# A nanobody against the helical face of EF806_02545

The surface covered by this nanobody is mostly helical, with an exposed tryptophan and aliphatic side chains amid glutamates, serines and threonines. It belongs to the UPF0147 protein EF806_02545 from Euryarchaeota.

Target sequence: MMSTKEETIRECVDIIEKIIADASVPKNIRRVVGEVRSNILDESKDIPMRATMAISLLEEISSDSNMPLPTRTKIWEVISLLETISVD

Starting nanobody: DVQLVESGGGLVQPGGSLRLSCAASGRTVDNNVDGWFRQAPGKEREFVVAIFPQERTNDAVSLEGRFTISRDNAKNTVYLQINSLRPEDTAVYYCASAVIRRPSGGGRRSTKEYWGQGTLVTVSS

Structure prediction before any mutation:
Amino acid sequence: MMSTKEETIRECVDIIEKIIADASVPKNIRRVVGEVRSNILDESKDIPMRATMAISLLEEISSDSNMPLPTRTKIWEVISLLETISVD
Amino acid sequence: DVQLVESGGGLVQPGGSLRLSCAASGRTVDNNVDGWFRQAPGKEREFVVAIFPQERTNDAVSLEGRFTISRDNAKNTVYLQINSLRPEDTAVYYCASAVIRRPSGGGRRSTKEYWGQGTLVTVSS
Repeated sequence: MMSTKEETIRECVDIIEKIIADASVPKNIRRVVGEVRSNILDESKDIPMRATMAISLLEEISSDSNMPLPTRTKIWEVISLLETISVD
Repeated sequence: DVQLVESGGGLVQPGGSLRLSCAASGRTVDNNVDGWFRQAPGKEREFVVAIFPQERTNDAVSLEGRFTISRDNAKNTVYLQINSLRPEDTAVYYCASAVIRRPSGGGRRSTKEYWGQGTLVTVSS
């Protein structure tokens, strides 16, 4: 039985995997988003910690002027979701 | 439904400043990512600046800090302060937001992006 926090992680991963699979996204952005995926799925850390670390990486890459507009708004959606689980 | 309405655009001289507003309705103030984009004549829409749920901000590196975003949660309004205006800043400025939506019937929530219709800033030389 899946918790609300686990459901949110799944939603984030679904969006992230679309970014990774999109060949129009520059490789450096896909690599950082892959790192985000690894952080979100790292069960050695509790969920709020995973979310906080993932948000930090996503906010940092959000300044990249080469990020395609559809990718940028997907990253915004992921940040919005992660914020709901970044606090206890 | 969520609506974003920009205002504050107009004609301004080079070196001047301008403050744009984006009034939001149909959303709660929490967990939203808000931001500004612009589209100059003949160019693609480009990212300007964003504000995240924890009030951290992030601007496009190419704009070198001349654009400052802020948010007034009591008014559900997002602002863009534009300083040291240059002719190349002439563009239609769009407010955009990522908002979590919860269906009234208890179904799966989703995030969606919303856009305003834009406000024109003209910097005359």

Every structure here is computed, and every verdict on binding comes from a predicted score for the interface rather than a measurement. Numbering runs sequentially along each chain, without an antibody scheme. Each step makes substitutions in the nanobody and is compared with the baseline, the best design so far.

## CDR1 and CDR2 along the helices

What happens when D34R + D59S removes an acid from both CDR1 and CDR2? Predicted affinity decreases. Binder D34 only grazes target W76, and binder D59 only grazes target S63. The variant cannot be placed reliably, and such faint contacts do not explain why.

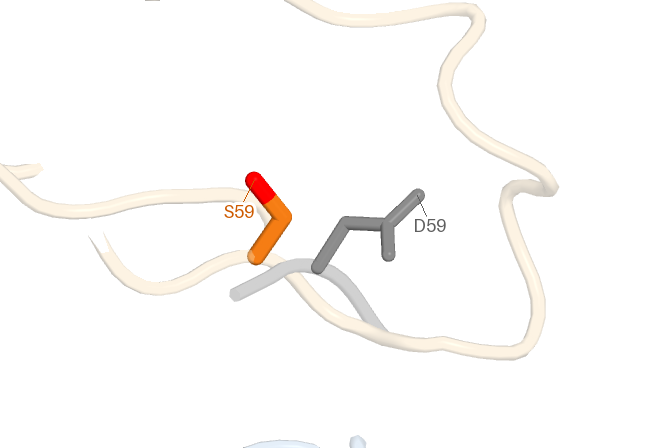
D59S has no target residue near enough to draw; close-ups show old side chains in gray, new ones in orange and target residues in blue. In every panel, a dashed line is a polar contact in that particular model; the description keeps to bonds found in a majority of the models.

How does R56L in CDR2 fare? It is predicted to diminish binding sharply. Binder R56 lies against target E59 and forms a salt bridge with it. Leucine cannot pair with a carboxylate, which probably explains why no dependable complex emerges.

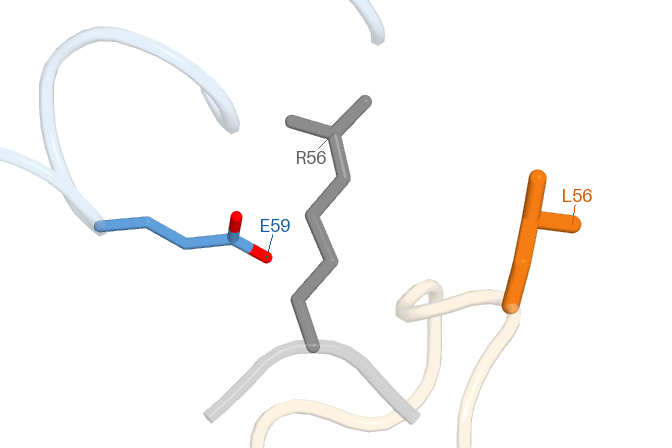
R56L, overlaid on the earlier pose, with target E59.

And N58T, further along CDR2? Predicted affinity is essentially unchanged, so the baseline stays. Binder N58 hydrogen-bonds to the backbone of target E59 and S63 and rests against target S62 and S63. Threonine keeps the packing without the hydrogen bonds, suggesting that those bonds are dispensable.

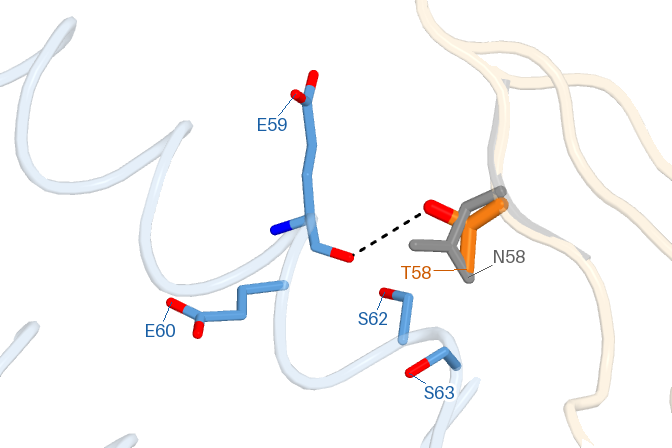
N58T with target E59, E60, S62 and S63.

## The loops around the target's acidic residues

What does T111D do in CDR3? The calculation disfavors it. Binder T111 hydrogen-bonds to target E77 and sits against both it and target L81. The variant's placement is uncertain, but aspartate would put a negative charge beside a glutamate, a likely source of repulsion.

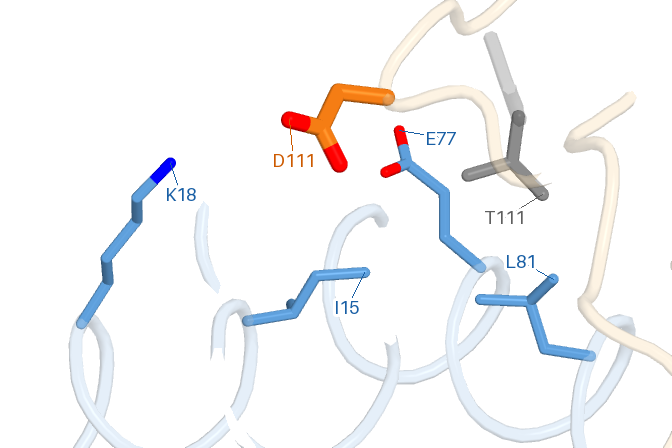
T111D, overlaid on the earlier pose, with target I15, K18, E77 and L81.

What about N32T + F52V + A96Y, one substitution in each CDR? The combination is far inferior by the score and gives no trustworthy pose. Binder F52 covers target E59 and I79, while binder N32 and A96 merely brush target S80 and W76, respectively. Valine may cover too little and tyrosine may crowd the tryptophan, but the effects cannot be separated.

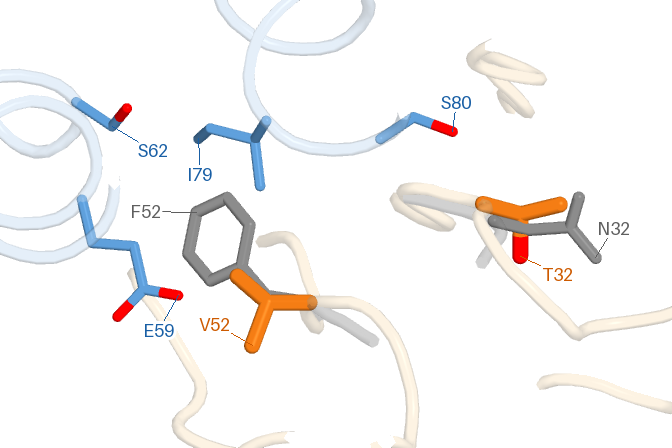
F52V and N32T, overlaid on the earlier pose, with target E59, S62, I79 and S80.

Where does P53K + D59N + R108Q lead? It is predicted to destabilize the complex greatly, leaving the pose unresolved. In CDR2, P53 leans on target E83 and D59 skims target S63; in CDR3, R108 forms a salt bridge with target E11. Losing proline's rigidity or arginine's charge could each matter.

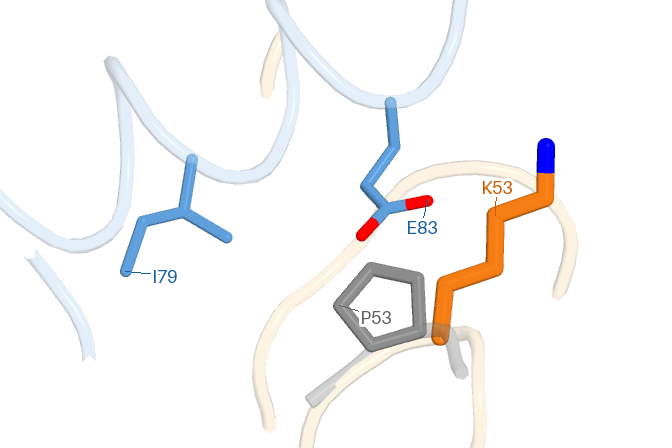
P53K, overlaid on the earlier pose, with target I79 and E83.

## The neighborhood of target W76 and E77

How does the calculation treat A50L + E113Y, in CDR2 and CDR3? It strongly disfavors the pair and finds no convincing arrangement. Binder A50 nestles against target W76, where leucine may lack room. Binder E113 hydrogen-bonds to target T73 but lies near the like-charged target E77. Tyrosine would remove that repulsion, yet any benefit is hidden in the joint result.

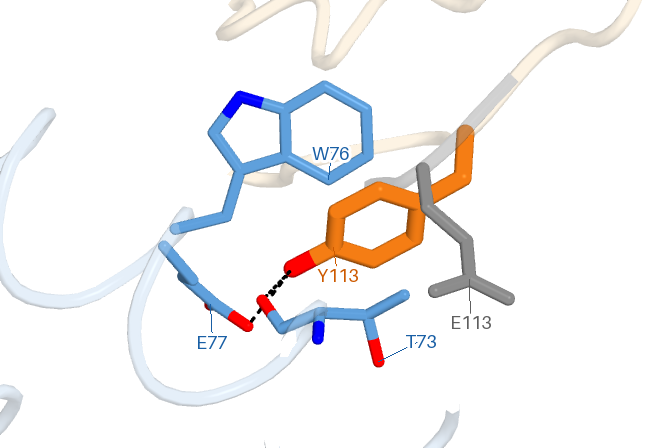
E113Y with target T73, W76 and E77.

What follows from G35A + T111V, in CDR1 and CDR3? Predicted affinity decreases steeply, and the docking becomes unreliable. Binder G35 lies at the edge of target W76, where alanine adds a methyl group. Valine keeps the shape of binder T111 but lacks its hydroxyl for target E77. Either change could be responsible.

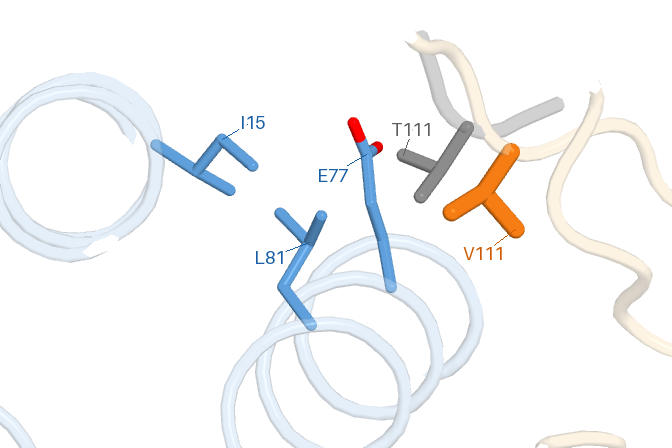
T111V with target I15, E77 and L81.

What about G35S alone? This too is far inferior by the score, with no credible pose. Although binder G35 hardly meets target W76, both replacements tried accompany large losses. A reasonable inference is that a side chain here crowds the tryptophan's site or disturbs the nanobody's own structure.

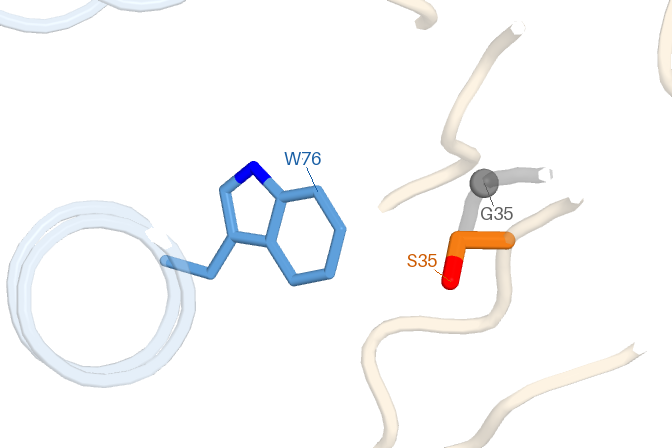
G35S with target W76.

## CDR3 toward the target's first helix

How does R108N fare by itself? It is predicted to diminish binding. Asparagine is shorter and neutral, so it cannot reproduce the salt bridge from binder R108 to target E11. The variant's pose is doubtful, but the result suggests that this baseline benefits from the charge pair.

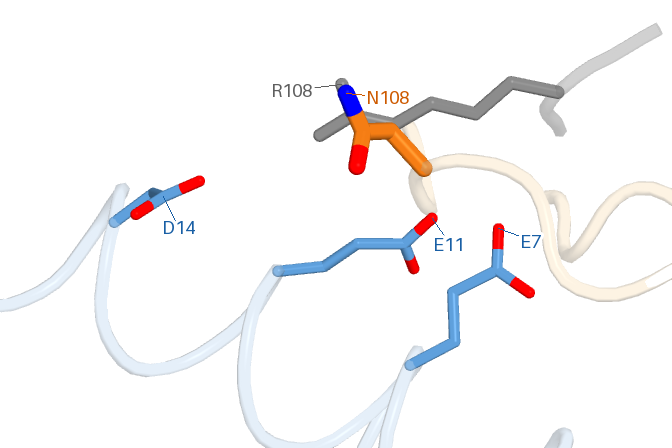
R108N, overlaid on the earlier pose, with target E7, E11 and D14.

What comes of D59Y + T111H, which puts rings into CDR2 and CDR3? The pair is predicted to destabilize the complex severely, and no pose is well supported. Histidine may be too bulky where binder T111 meets target E77 and L81. Tyrosine also adds bulk at binder position 59, near target S63, so the cause remains open.

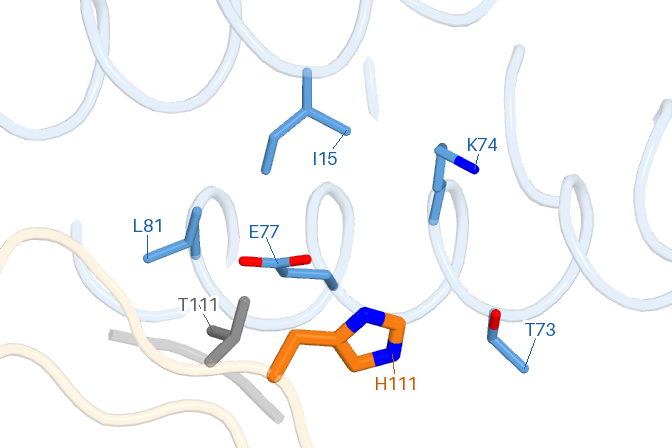
T111H with target I15, T73, K74, E77 and L81.

What is the effect of N58V + A98L + R109Y, spanning CDR2 and CDR3? Predicted affinity increases, and all three substitutions enter the baseline. Binder V58 trades asparagine's hydrogen bonds for packing against target E59, S62 and S63. Binder L98 offers target W76 and E77 more nonpolar surface than alanine does. Binder Y109 gives up arginine's hydrogen bond to target T8 and salt bridge to target E11, lying against target E11 and L81 instead.

Elsewhere, binder F52 reaches target W76, and framework V61 and S62 gain hydrogen bonds to target S63 and S65, respectively. Binder N31 loosens from target S80 and T84, and binder V33 leaves target I79. Better packing may underlie the gain, but no single substitution can take the credit.

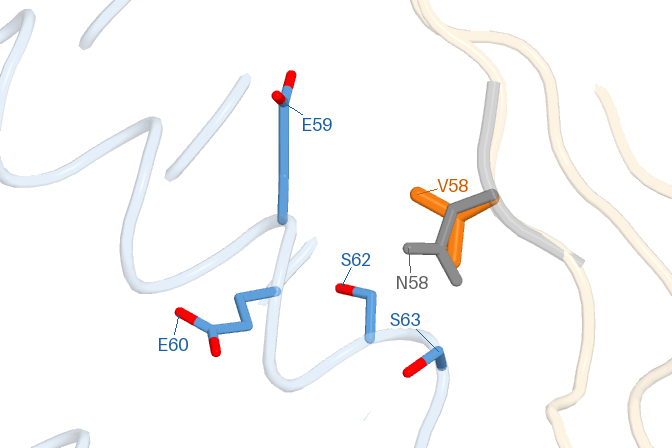
N58V with target E59, E60, S62 and S63.

## Around target S80, L81 and E83

How does V33E + Y109N, in CDR1 and CDR3, compare with this baseline? It is inferior by the score. Binder E33 keeps valine's contact with target W76 and adds a hydrogen bond to the backbone of target S80, but brings its charge near target E83. Binder N109 scarcely reaches target E11 and L81, which tyrosine covers. Binder R56 gains a salt bridge to target E83, while binder F47 and A50 lose target W76. Repulsion and thinner packing plausibly outweigh the new bonds.

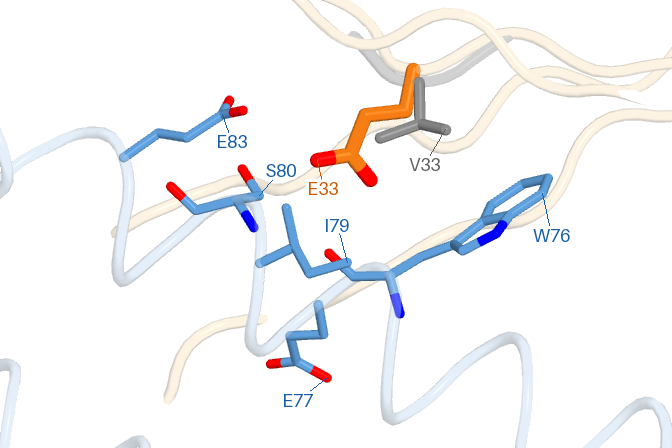
V33E with target W76, E77, I79, S80 and E83.

And I100K + Y109A, both in CDR3? The calculation disfavors them heavily and cannot settle on a pose. Lysine puts a charge where binder I100 meets target S80, and alanine removes the ring lying over target E11 and L81. Both sacrifice nonpolar packing, a possible cause of the loss.

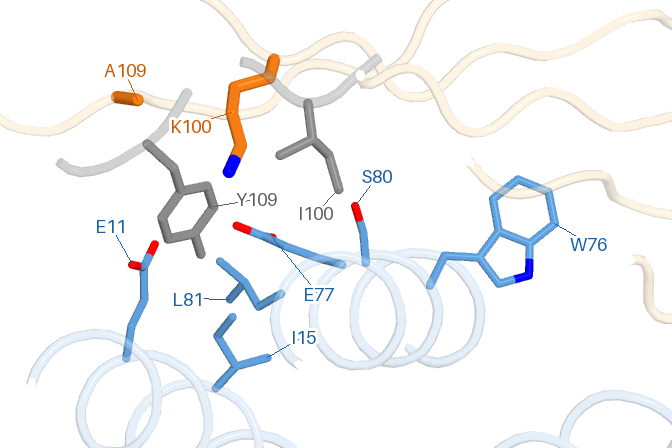
Y109A and I100K, overlaid on the earlier pose, with target E11, I15, W76, E77, S80 and L81.

What does N31I + T111S do, in CDR1 and CDR3? It is predicted to boost binding and becomes the baseline. Binder I31, like the asparagine before it, only skims target S80 and T84. Binder T111 by now simply rests against target E77, whereas S111 hydrogen-bonds to it. Binder R108 also gains a salt bridge to target D14, binder L98 reaches target T73, and binder I100 slips off target S80. A small hydroxyl-bearing side chain fits all the results at position 111, though serine is never tested alone.

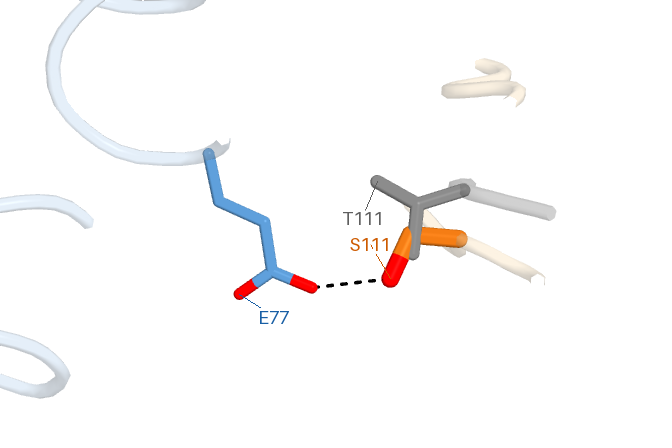
T111S with target E77.

What happens with Q54G in CDR2? It is predicted to stabilize the complex and is carried forward. Binder Q54 lies against target E83 and hydrogen-bonds with it, while glycine makes almost no contact. However, binder I31, F52 and P53 now settle against target S80, E59 and E83, respectively, even as the R108 bridge to target D14 and some packing at target T73 disappear. Glycine may let the neighboring residues seat more closely.

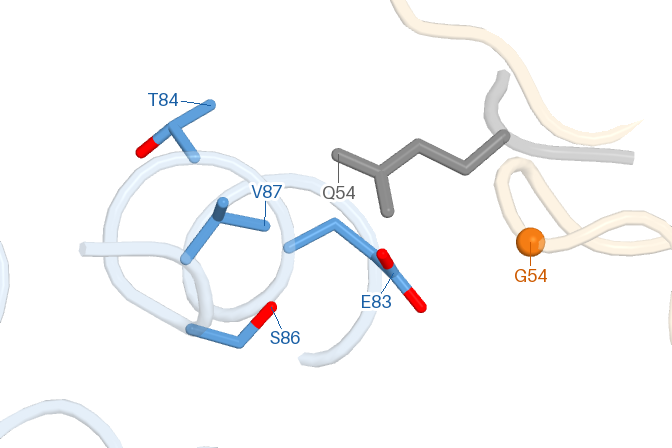
Q54G with target E83, T84, S86 and V87.

## What this surface asks of a binder

The best design carries N31I + Q54G + N58V + A98L + R109Y + T111S. Its modelled interface is confident, and it is far superior to the start by the score.

Final nanobody: DVQLVESGGGLVQPGGSLRLSCAASGRTVDINVDGWFRQAPGKEREFVVAIFPGERTVDAVSLEGRFTISRDNAKNTVYLQINSLRPEDTAVYYCASLVIRRPSGGGRYSSKEYWGQGTLVTVSS

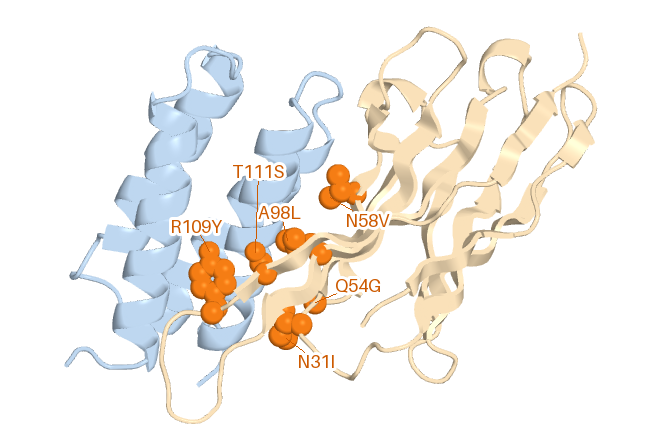
The final complex, with the target pale blue, the binder pale orange and side chains that differ from the start as orange spheres.

The predictions favor a nonpolar enclosure for target W76, supplied by binder V33, F37, F47, A50, F52 and L98, with glycine kept at binder position 35. Framework F37 and W115 cover target L69. The favored design also sets valine at binder position 58 against target S62 and S63, and tyrosine at 109 over target E11 and L81.

Around this core, the calculation favors positive charges or hydrogen-bond donors facing the target's glutamates. Binder R56 pairs with target E59 and E83, binder S111 and Y109 bond to target E77, and binder R102 now supplies the salt bridge to target E11. At binder position 54, glycine is preferred to glutamine despite the lost hydrogen bonds.

The predictions argue against removing the charge of binder R56, adding a side chain at 35, or placing an acid at 111. On evidence from combined substitutions, they also discourage an acid at binder position 33, extra bulk at 50 or 111, and smaller side chains at 52 or 109.